# A nanobody against the acidic face of a lipoyl-binding domain

The surface this nanobody covers is a run of acidic side chains that passes through a short strand into a mostly nonpolar loop, with a small patch from other loops alongside. It belongs to a lipoyl-binding domain-containing protein from Brevibacillus. Nothing here is measured: the structures and the effects on binding are all computational predictions.

Target sequence: MVLKDEIIARLAGTIQQISCQTGEYVQEGETLFVLVSQEGETIPVISRVSGKVGELEVELGEDVIAGMILTVVYME

Starting nanobody: QVQLQESGGGLVQAGGSLRLSCAASGNVYRITAAGWYRQAPGKERELVAGIRRGDRTNYADSVKGRFTISRDNAKNTVYLQMNSLKPEDTAVYYCAVILKGSPWSNDPYFYWGQGTQVTVSS

A model of the two together, with the target as the first chain:
Amino acid sequence: MVLKDEIIARLAGTIQQISCQTGEYVQEGETLFVLVSQEGETIPVISRVSGKVGELEVELGEDVIAGMILTVVYME
Amino acid sequence: QVQLQESGGGLVQAGGSLRLSCAASGNVYRITAAGWYRQAPGKERELVAGIRRGDRTNYADSVKGRFTISRDNAKNTVYLQMNSLKPEDTAVYYCAVILKGSPWSNDPYFYWGQGTQVTVSS
Repeated sequence: MVLKDEIIARLAGTIQQISCQTGEYVQEGETLFVLVSQEGETIPVISRVSGKVGELEVELGEDVIAGMILTVVYME
Repeated sequence: QVQLQESGGGLVQAGGSLRLSCAASGNVYRITAAGWYRQAPGKERELVAGIRRGDRTNYADSVKGRFTISRDNAKNTVYLQMNSLKPEDTAVYYCAVILKGSPWSNDPYFYWGQGTQVTVSS
């Protein structure tokens, strides 16, 4: 059984920073992306689980709407 | 400065199809990301389908295989094709877009549609 946690943008904004890479092991609470909201607020996107980062779905500077998947963290 | 025109909602029987459209007009250079959200009474608004750069898409699990988001960049229009509709798809559907107003600025602008009712009867 493969457990996964989809890492989503909770607000619309622009990807300011990517702090992870495909295949990397990350810990619960680790920042994976930084999003700049429409109001200019910087919002860290953190992993809620420990696991391995899958394919990155976004690039630096990309606009995203709320609910879009940025990557997946695979637990084991 | 930018107007979103939503259309295509209404009443349909279970198993039926609807196609929602969301056309952006006015000072629009390019839609960079867009999506369709829905909100049923007593529930939070959820992303149903999103489309972004390179026409990459993602869907809520509940609609995968039944709904298809697409866009026509020449018309600045985003579509949601909804097939095999179920009563649980009943909701107000909202279009949202992020767009740029000119080719020489990266400033994104965000717009919500006013919503369109989709009602699926059994």

Numbering runs sequentially along each chain, with no antibody scheme. At the start, the binder's CDR2 arginines R52, R53 and R56 face the target's E57, E59 and E62. Binder T32 and I98 meet the target's strand around D63, framework residues Y37 and L47 lie against its loop from I65 to G67, and binder F110 rests on target A12 and Q38.

Every edit is in the binder. Each trial is built on and compared with the reference, meaning the best design up to that point.

## CDR2, the CDR3 flank and the CDR1 base

Trial 1 makes R52K/F110L, and the prediction is enhanced binding. In CDR2, R52 forms salt bridges with target E57 and E62 and a hydrogen bond to the E57 backbone. The lysine gives these up and packs against target E57, V58 and M68. In CDR3, the phenylalanine's packing on target A12 and Q38 gives way to a hydrogen bond from the L110 backbone to Q38.

The neighbors adjust too. Binder L47 reaches target M68, P108 reaches target D63, and the R53 backbone bonds to target E62, while I98 loses target V64. Slimmer side chains may let the surfaces settle together, though neither edit can be credited alone. Both enter the reference.

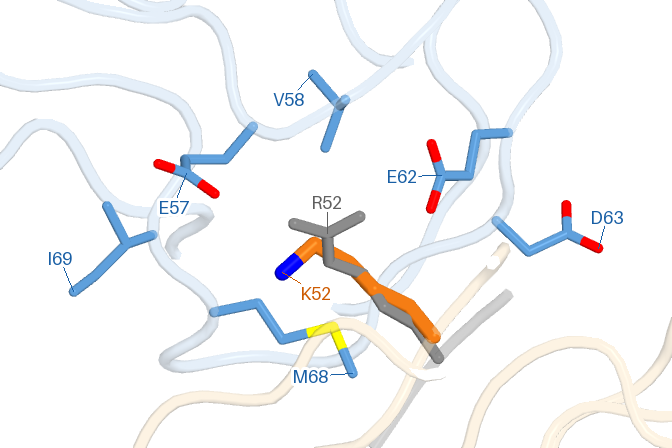
R52K near target E57, V58, E62 and M68, with the old side chain in gray, the new one in orange and target residues in blue. Here and below, any dashes link polar atoms that lie close in one sampled model; only those that persist from model to model count as bonds in the text.

In trial 2, with L110I, predicted binding deteriorates. The isoleucine packs against target Q38, but the backbone hydrogen bond to that residue is gone. Isoleucine is as hydrophobic as leucine but branches closer to the main chain, which may make that bond harder to form. Leucine stays.

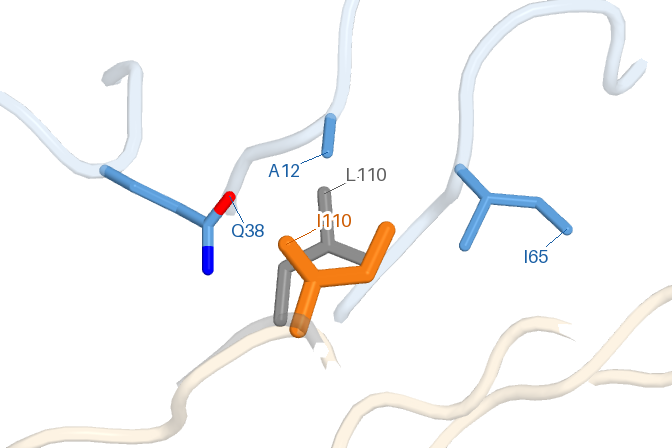
L110I beside target A12, Q38 and I65.

Trial 3 tests G35S, which is predicted to hinder binding severely. G35, at the base of CDR1, only grazes target I65, and with serine there the complex has no reliable modelled arrangement. So faint a contact does not explain the loss. Perhaps the site has no room for a side chain, or the binder needs glycine's backbone freedom. The edit is dropped.

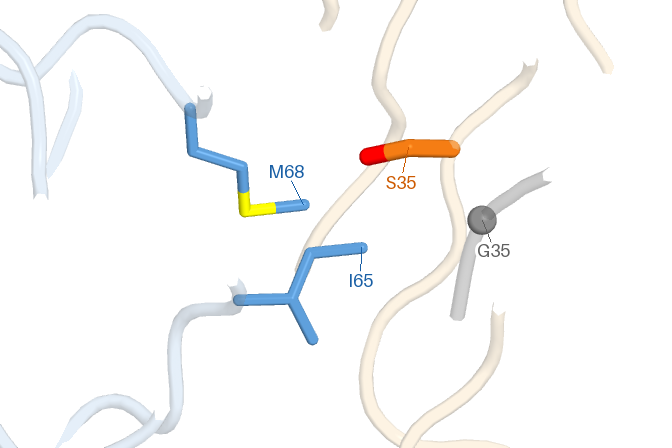
G35S with target I65 and M68.

In the L110G variant of trial 4, the computed association is far weaker than in the reference. L110 bonds to target Q38 through its backbone, which glycine could in principle also do, yet the variant cannot be placed on the target with confidence. I suspect the leucine side chain helps hold this part of CDR3 in position, and it is retained.

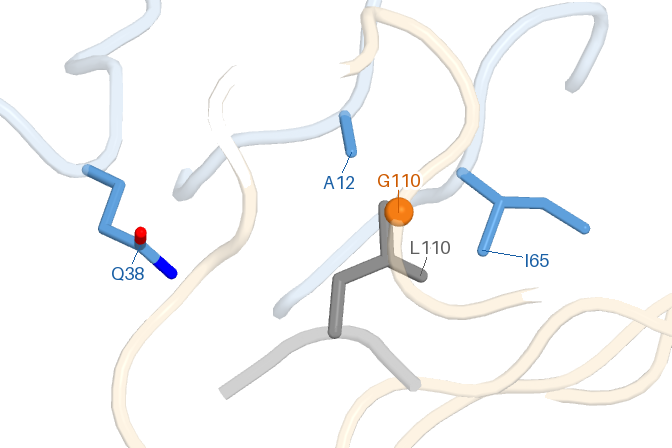
L110G near target A12, Q38 and I65.

## CDR2 and CDR3 around the acidic strand

When trial 5 puts I51E/I98Y into the binder, predicted affinity falls. Position 51 in CDR2 just brushes target M68 with either residue. In CDR3, Y98 keeps the isoleucine's packing on target D63 and I65 and extends to A12, G13 and Q38. Meanwhile binder A33 shifts from target D63 to V64, and P108 loses D63.

The tyrosine's wider reach does not deliver a better design. The cost could lie in those shifts, or in trading a probably inward-facing isoleucine for an acid close to an acidic target. The trial cannot separate the edits, and neither is kept.

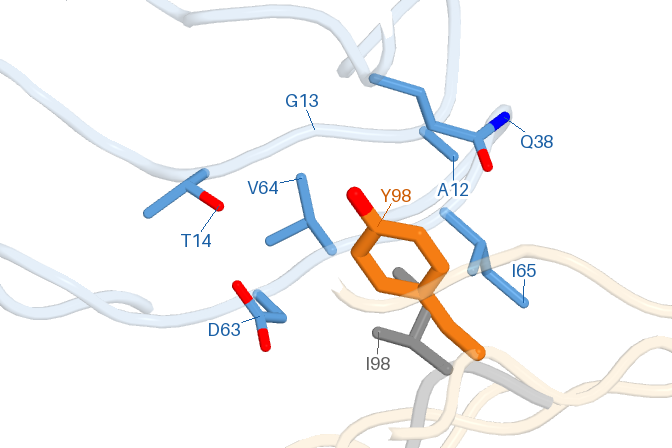
I98Y among target A12, G13, Q38, D63 and I65.

Trial 6 combines K52M/Y109H, and the predicted effect is reduced binding. M52 still packs on target V58 and M68 and adds V64, but it leaves E57. Position 109 in CDR3 has only a glancing contact with target Q38 before and after. Methionine resembles lysine in shape but lacks its charge, which is a plausible cost among these glutamates, although the histidine may contribute. The reference is unchanged.

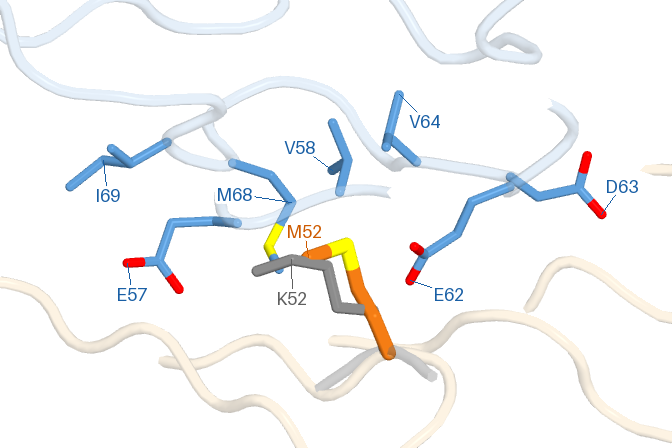
K52M with target E57, V58, V64 and M68.

After G54R in trial 7, modelled binding improves. The CDR2 glycine has no consistent contact with the target, whereas the arginine packs against target E59 and forms a salt bridge with it. No other contact is gained or lost, so the likely reason is simple: an idle position now brings a long, positive side chain to an exposed acid. R54 joins the reference.

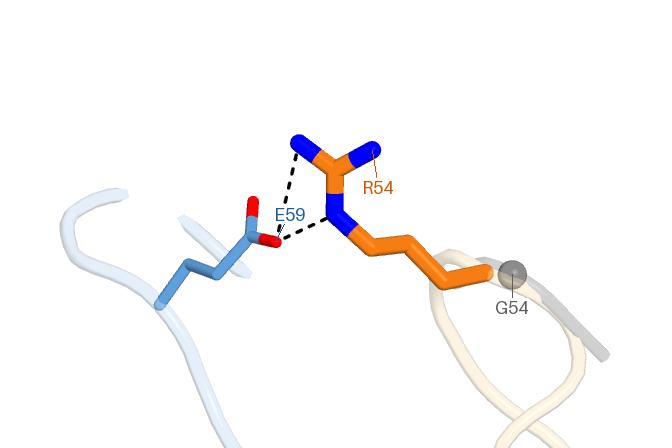
G54R next to target E59.

Y109N, in trial 8, is computed to be about neutral for binding. Like the tyrosine, the asparagine hardly meets target Q38. Elsewhere, binder R56 loses its hydrogen bond to the target E57 backbone without evident cost. The ring at 109 seems to add little, which points tentatively to K52M as the problem in trial 6. The reference keeps Y109.

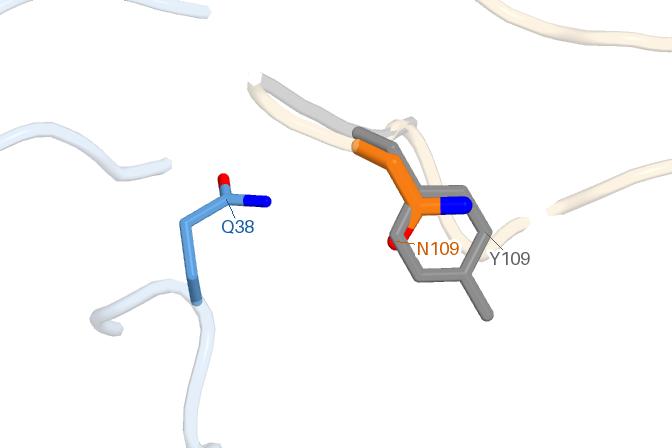
Y109N beside target Q38.

In trial 9, the I98K variant has a much weaker predicted hold on the target than the reference. I98 packs on target D63 and I65, and the lysine leaves no trustworthy binding arrangement. A positive charge near D63 might look attractive, but this position also lies against the nonpolar I65. Burying an amino group there probably costs more than the nearby acid repays. I98 remains.

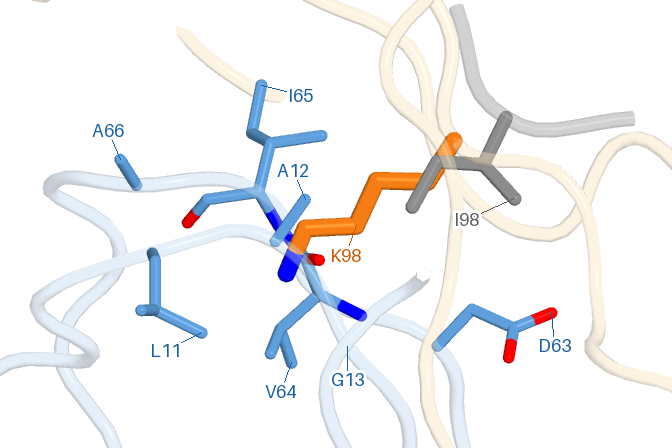
I98K laid onto the earlier design's pose, with target A12, D63, V64 and I65.

## CDR1, CDR2 and CDR3 against the strand and nonpolar loop

With G35D in trial 10, expected affinity drops sharply. The glycine's marginal contact with target I65 gives way to a complex too uncertain to interpret. Aspartate would bring both bulk and a negative charge toward a nonpolar loop. Since neutral serine also fares badly, the mere presence of a side chain may be enough to cause trouble. The edit is discarded.

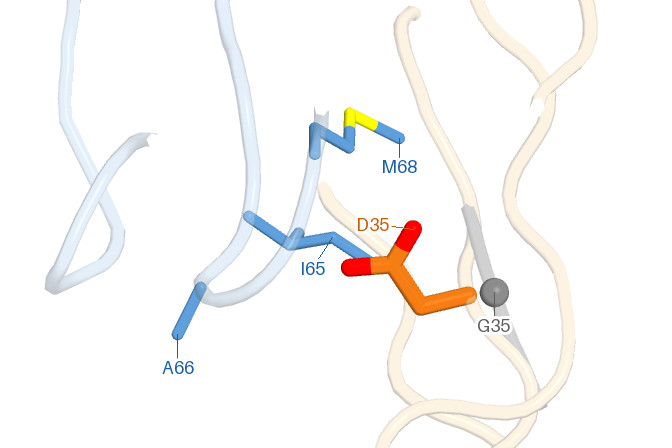
G35D superposed on the earlier design's pose, near target I65, A66 and M68.

Trial 11 pairs G35P/L110F, and the prediction is greatly reduced binding. No dependable arrangement emerges, so there are no new contacts to compare with G35 near target I65 or L110 bonded to target Q38. Phenylalanine at 110 is compatible with the starting complex, so I suspect the proline, which constrains the backbone and removes its amide hydrogen. That remains an inference from a double edit, and neither change is adopted.

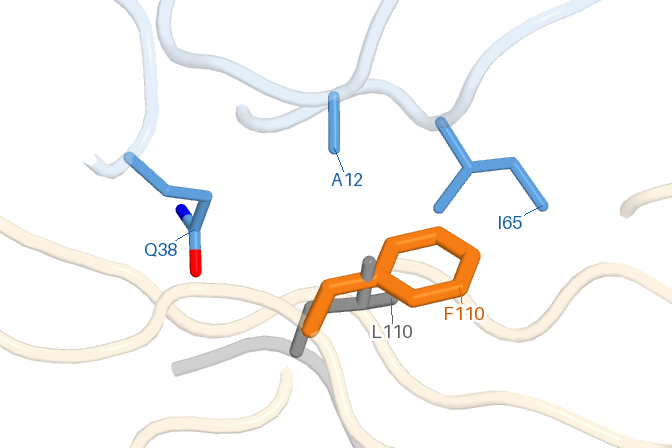
L110F laid onto the earlier design's pose, with target A12, Q38 and I65.

Trial 12 returns to G35S, now on the reference carrying R54, and predicted binding deteriorates badly. This time there is a structure to read. The serine itself only skims target I65 and M68, but the interface around it rearranges. Binder A33 gains packing on target I65, and K52 and N58 bond to the target backbone at I69 and G67, respectively.

Against that, binder Y37 loses its packing on target A66, L47 loses M68, and L110 loses its bond to Q38. Even a small side chain seems to change how the framework sits on the loop, and the new hydrogen bonds do not compensate. Glycine stays.

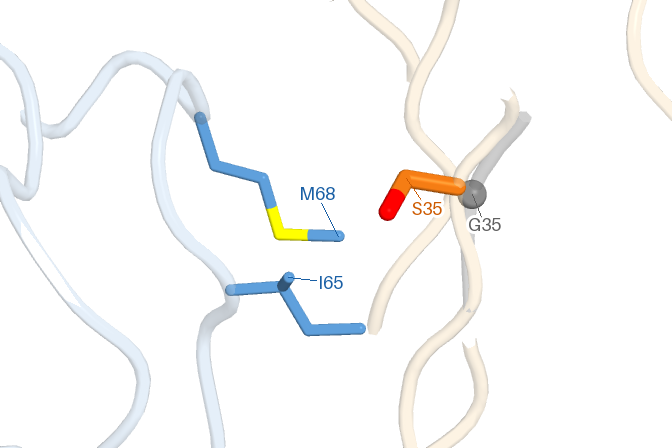
G35S alongside target I65 and M68.

R53M/L110D, in trial 13, is predicted to hinder binding heavily. In the reference, R53 forms a salt bridge with target E59, bonds to the G61 backbone, and meets E62 through both packing and its own backbone. L110 supplies the bond to target Q38. The variant has no credible placement on the target. Methionine cannot make the salt bridge, and aspartate puts a charge where leucine serves well, so either edit could be responsible. Both are set aside.

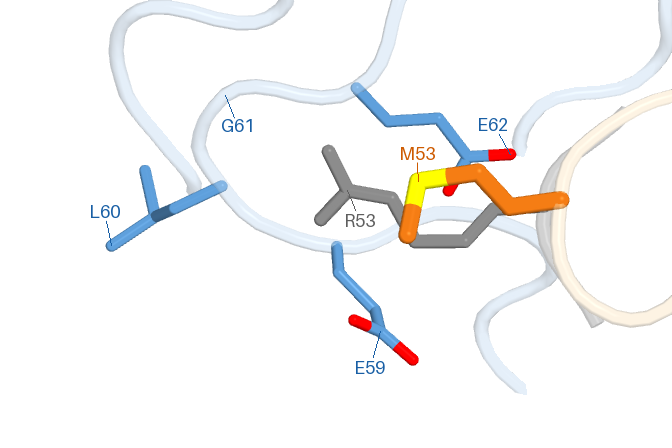
R53M with target E59, L60, G61 and E62.

In the T32V variant of trial 14, the modelled interaction is weaker than in the reference. This CDR1 threonine both packs on target D63 and hydrogen-bonds to it. Valine keeps the packing but loses the bond, and neighboring A33 also slips off D63. The two side chains are nearly the same shape, so the hydroxyl is very probably what matters. T32 is kept.

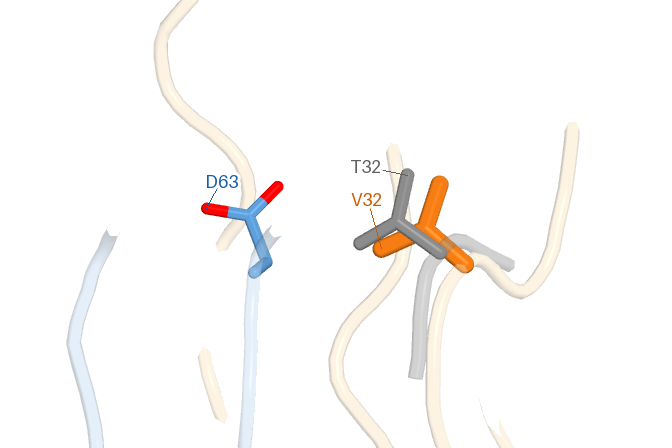
T32V beside target D63.

When trial 15 introduces I98F, predicted affinity holds about level. The ring preserves packing on target D63 and I65 and reaches A12, G13 and Q38, much as tyrosine does. Binder K52 also exchanges its packing on target E57 for a bond to that residue's backbone. There is evidently room for an aromatic ring, but no clear reward for it. The loss in trial 5 may therefore come from I51E or the tyrosine hydroxyl. The reference retains isoleucine.

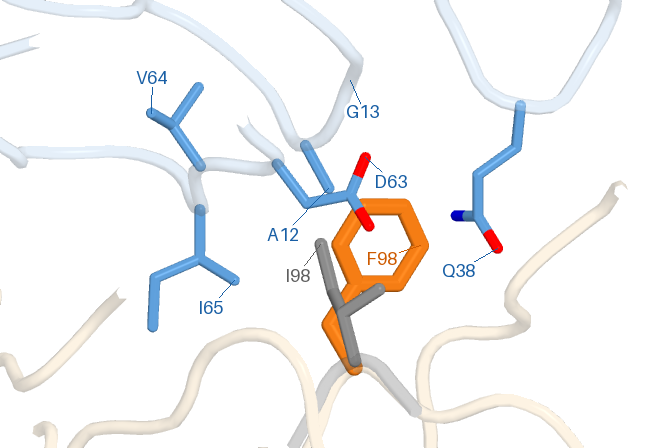
I98F among target A12, G13, Q38, D63 and I65.

## The CDR2 edge and the CDR3 loop

Trial 16 makes N58Q, and the computed result is enhanced binding. At the end of CDR2, N58 simply packs against target I69. Glutamine, longer by a methylene, packs on target M68 and I69 and hydrogen-bonds to the backbone of G67 and I69. The extra reach appears to let its amide pair with the loop's exposed main chain.

Binder K52 also gains a bond to the target I69 backbone while leaving target V58. A close approach of like charges, between binder D61 and target E6, disappears as well and may add to the benefit. Q58 is carried forward.

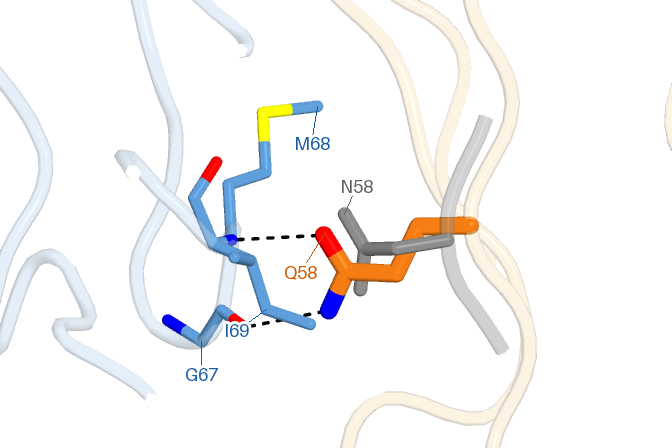
N58Q against target G67, M68 and I69.

Following R53T/R56V in trial 17, predicted binding deteriorates. T53 gives up the arginine's contacts with target E59 and G61 and scarcely reaches E62. V56 loses the backbone bond and packing at target E57, which it now only brushes. Binder R54 partly fills in, bonding to the E57 backbone and forming a salt bridge with target E62, and K52 regains target V58. That apparently cannot replace long, positive side chains at 53 and 56, though their separate shares are unknown. Both arginines stay.

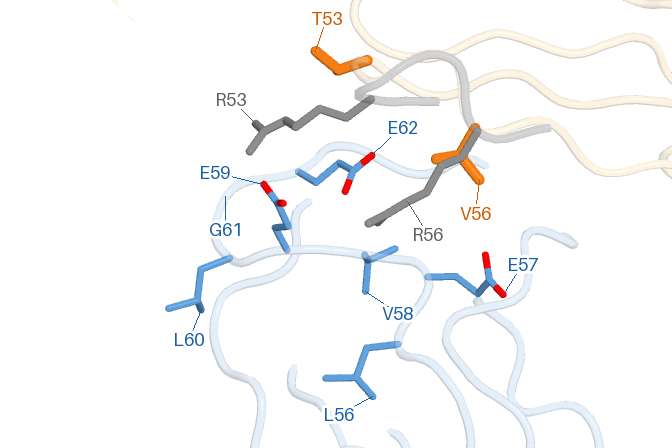
R53T/R56V along the target stretch from L56 to E62.

G101S, in trial 18, is predicted to be roughly neutral. Neither residue at this CDR3 position makes a lasting contact with the target. Binder R56 loses its packing on target E57, with little apparent consequence. This glycine tolerates serine where G35 does not, presumably because it lies clear of the interface. The edit is not taken up.

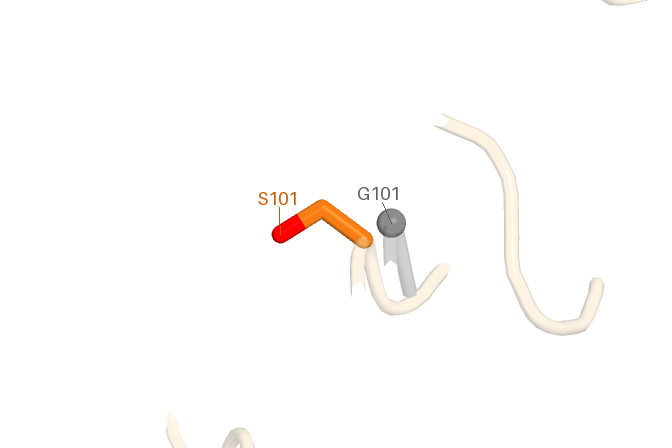
G101S, with no target residue close enough to be drawn.

## The interface as a whole

The best design is the one from trial 16, carrying R52K/G54R/N58Q/F110L. It is predicted to bind far better than the starting nanobody, and its interface is modelled with confidence.

Final nanobody: QVQLQESGGGLVQAGGSLRLSCAASGNVYRITAAGWYRQAPGKERELVAGIKRRDRTQYADSVKGRFTISRDNAKNTVYLQMNSLKPEDTAVYYCAVILKGSPWSNDPYLYWGQGTQVTVSS

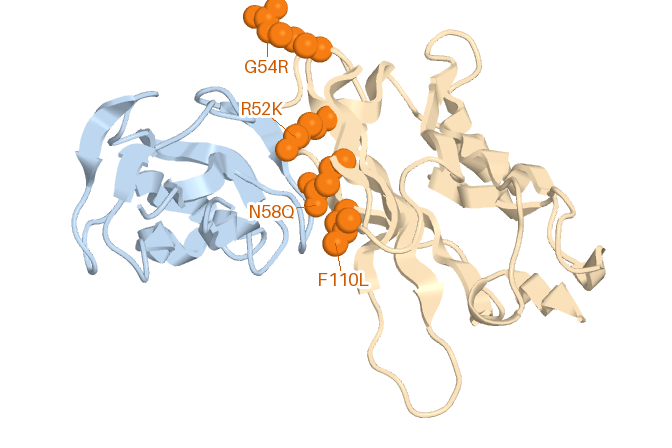
The whole final complex, with the target in pale blue, the binder in pale orange and the side chains that differ from the start as orange spheres.

Along the target's acidic stretch, the predictions favor long, positive side chains in CDR2: binder R53 and R54 at target E59, R56 at target E57, and K52 against target E62 and M68. At target D63 they favor a small hydrogen-bonding residue, binder T32, with A33 and P108 packing nearby.

On the target's nonpolar loop, the preference is for close packing and bonds to the backbone. Binder Y37 and L47 cover I65 to M68, and Q58 reaches the main chain of G67 and I69. Binder position 98 suits a hydrophobic residue, isoleucine or phenylalanine, and leucine is the favored choice at 110, beside target Q38. Positions 101 and 109 appear more permissive.

The predictions argue against replacing G35, putting lysine at 98, removing the hydroxyl at 32, and using glycine or isoleucine at 110. Less directly, since those edits come in pairs, they also argue against stripping positive charge from CDR2.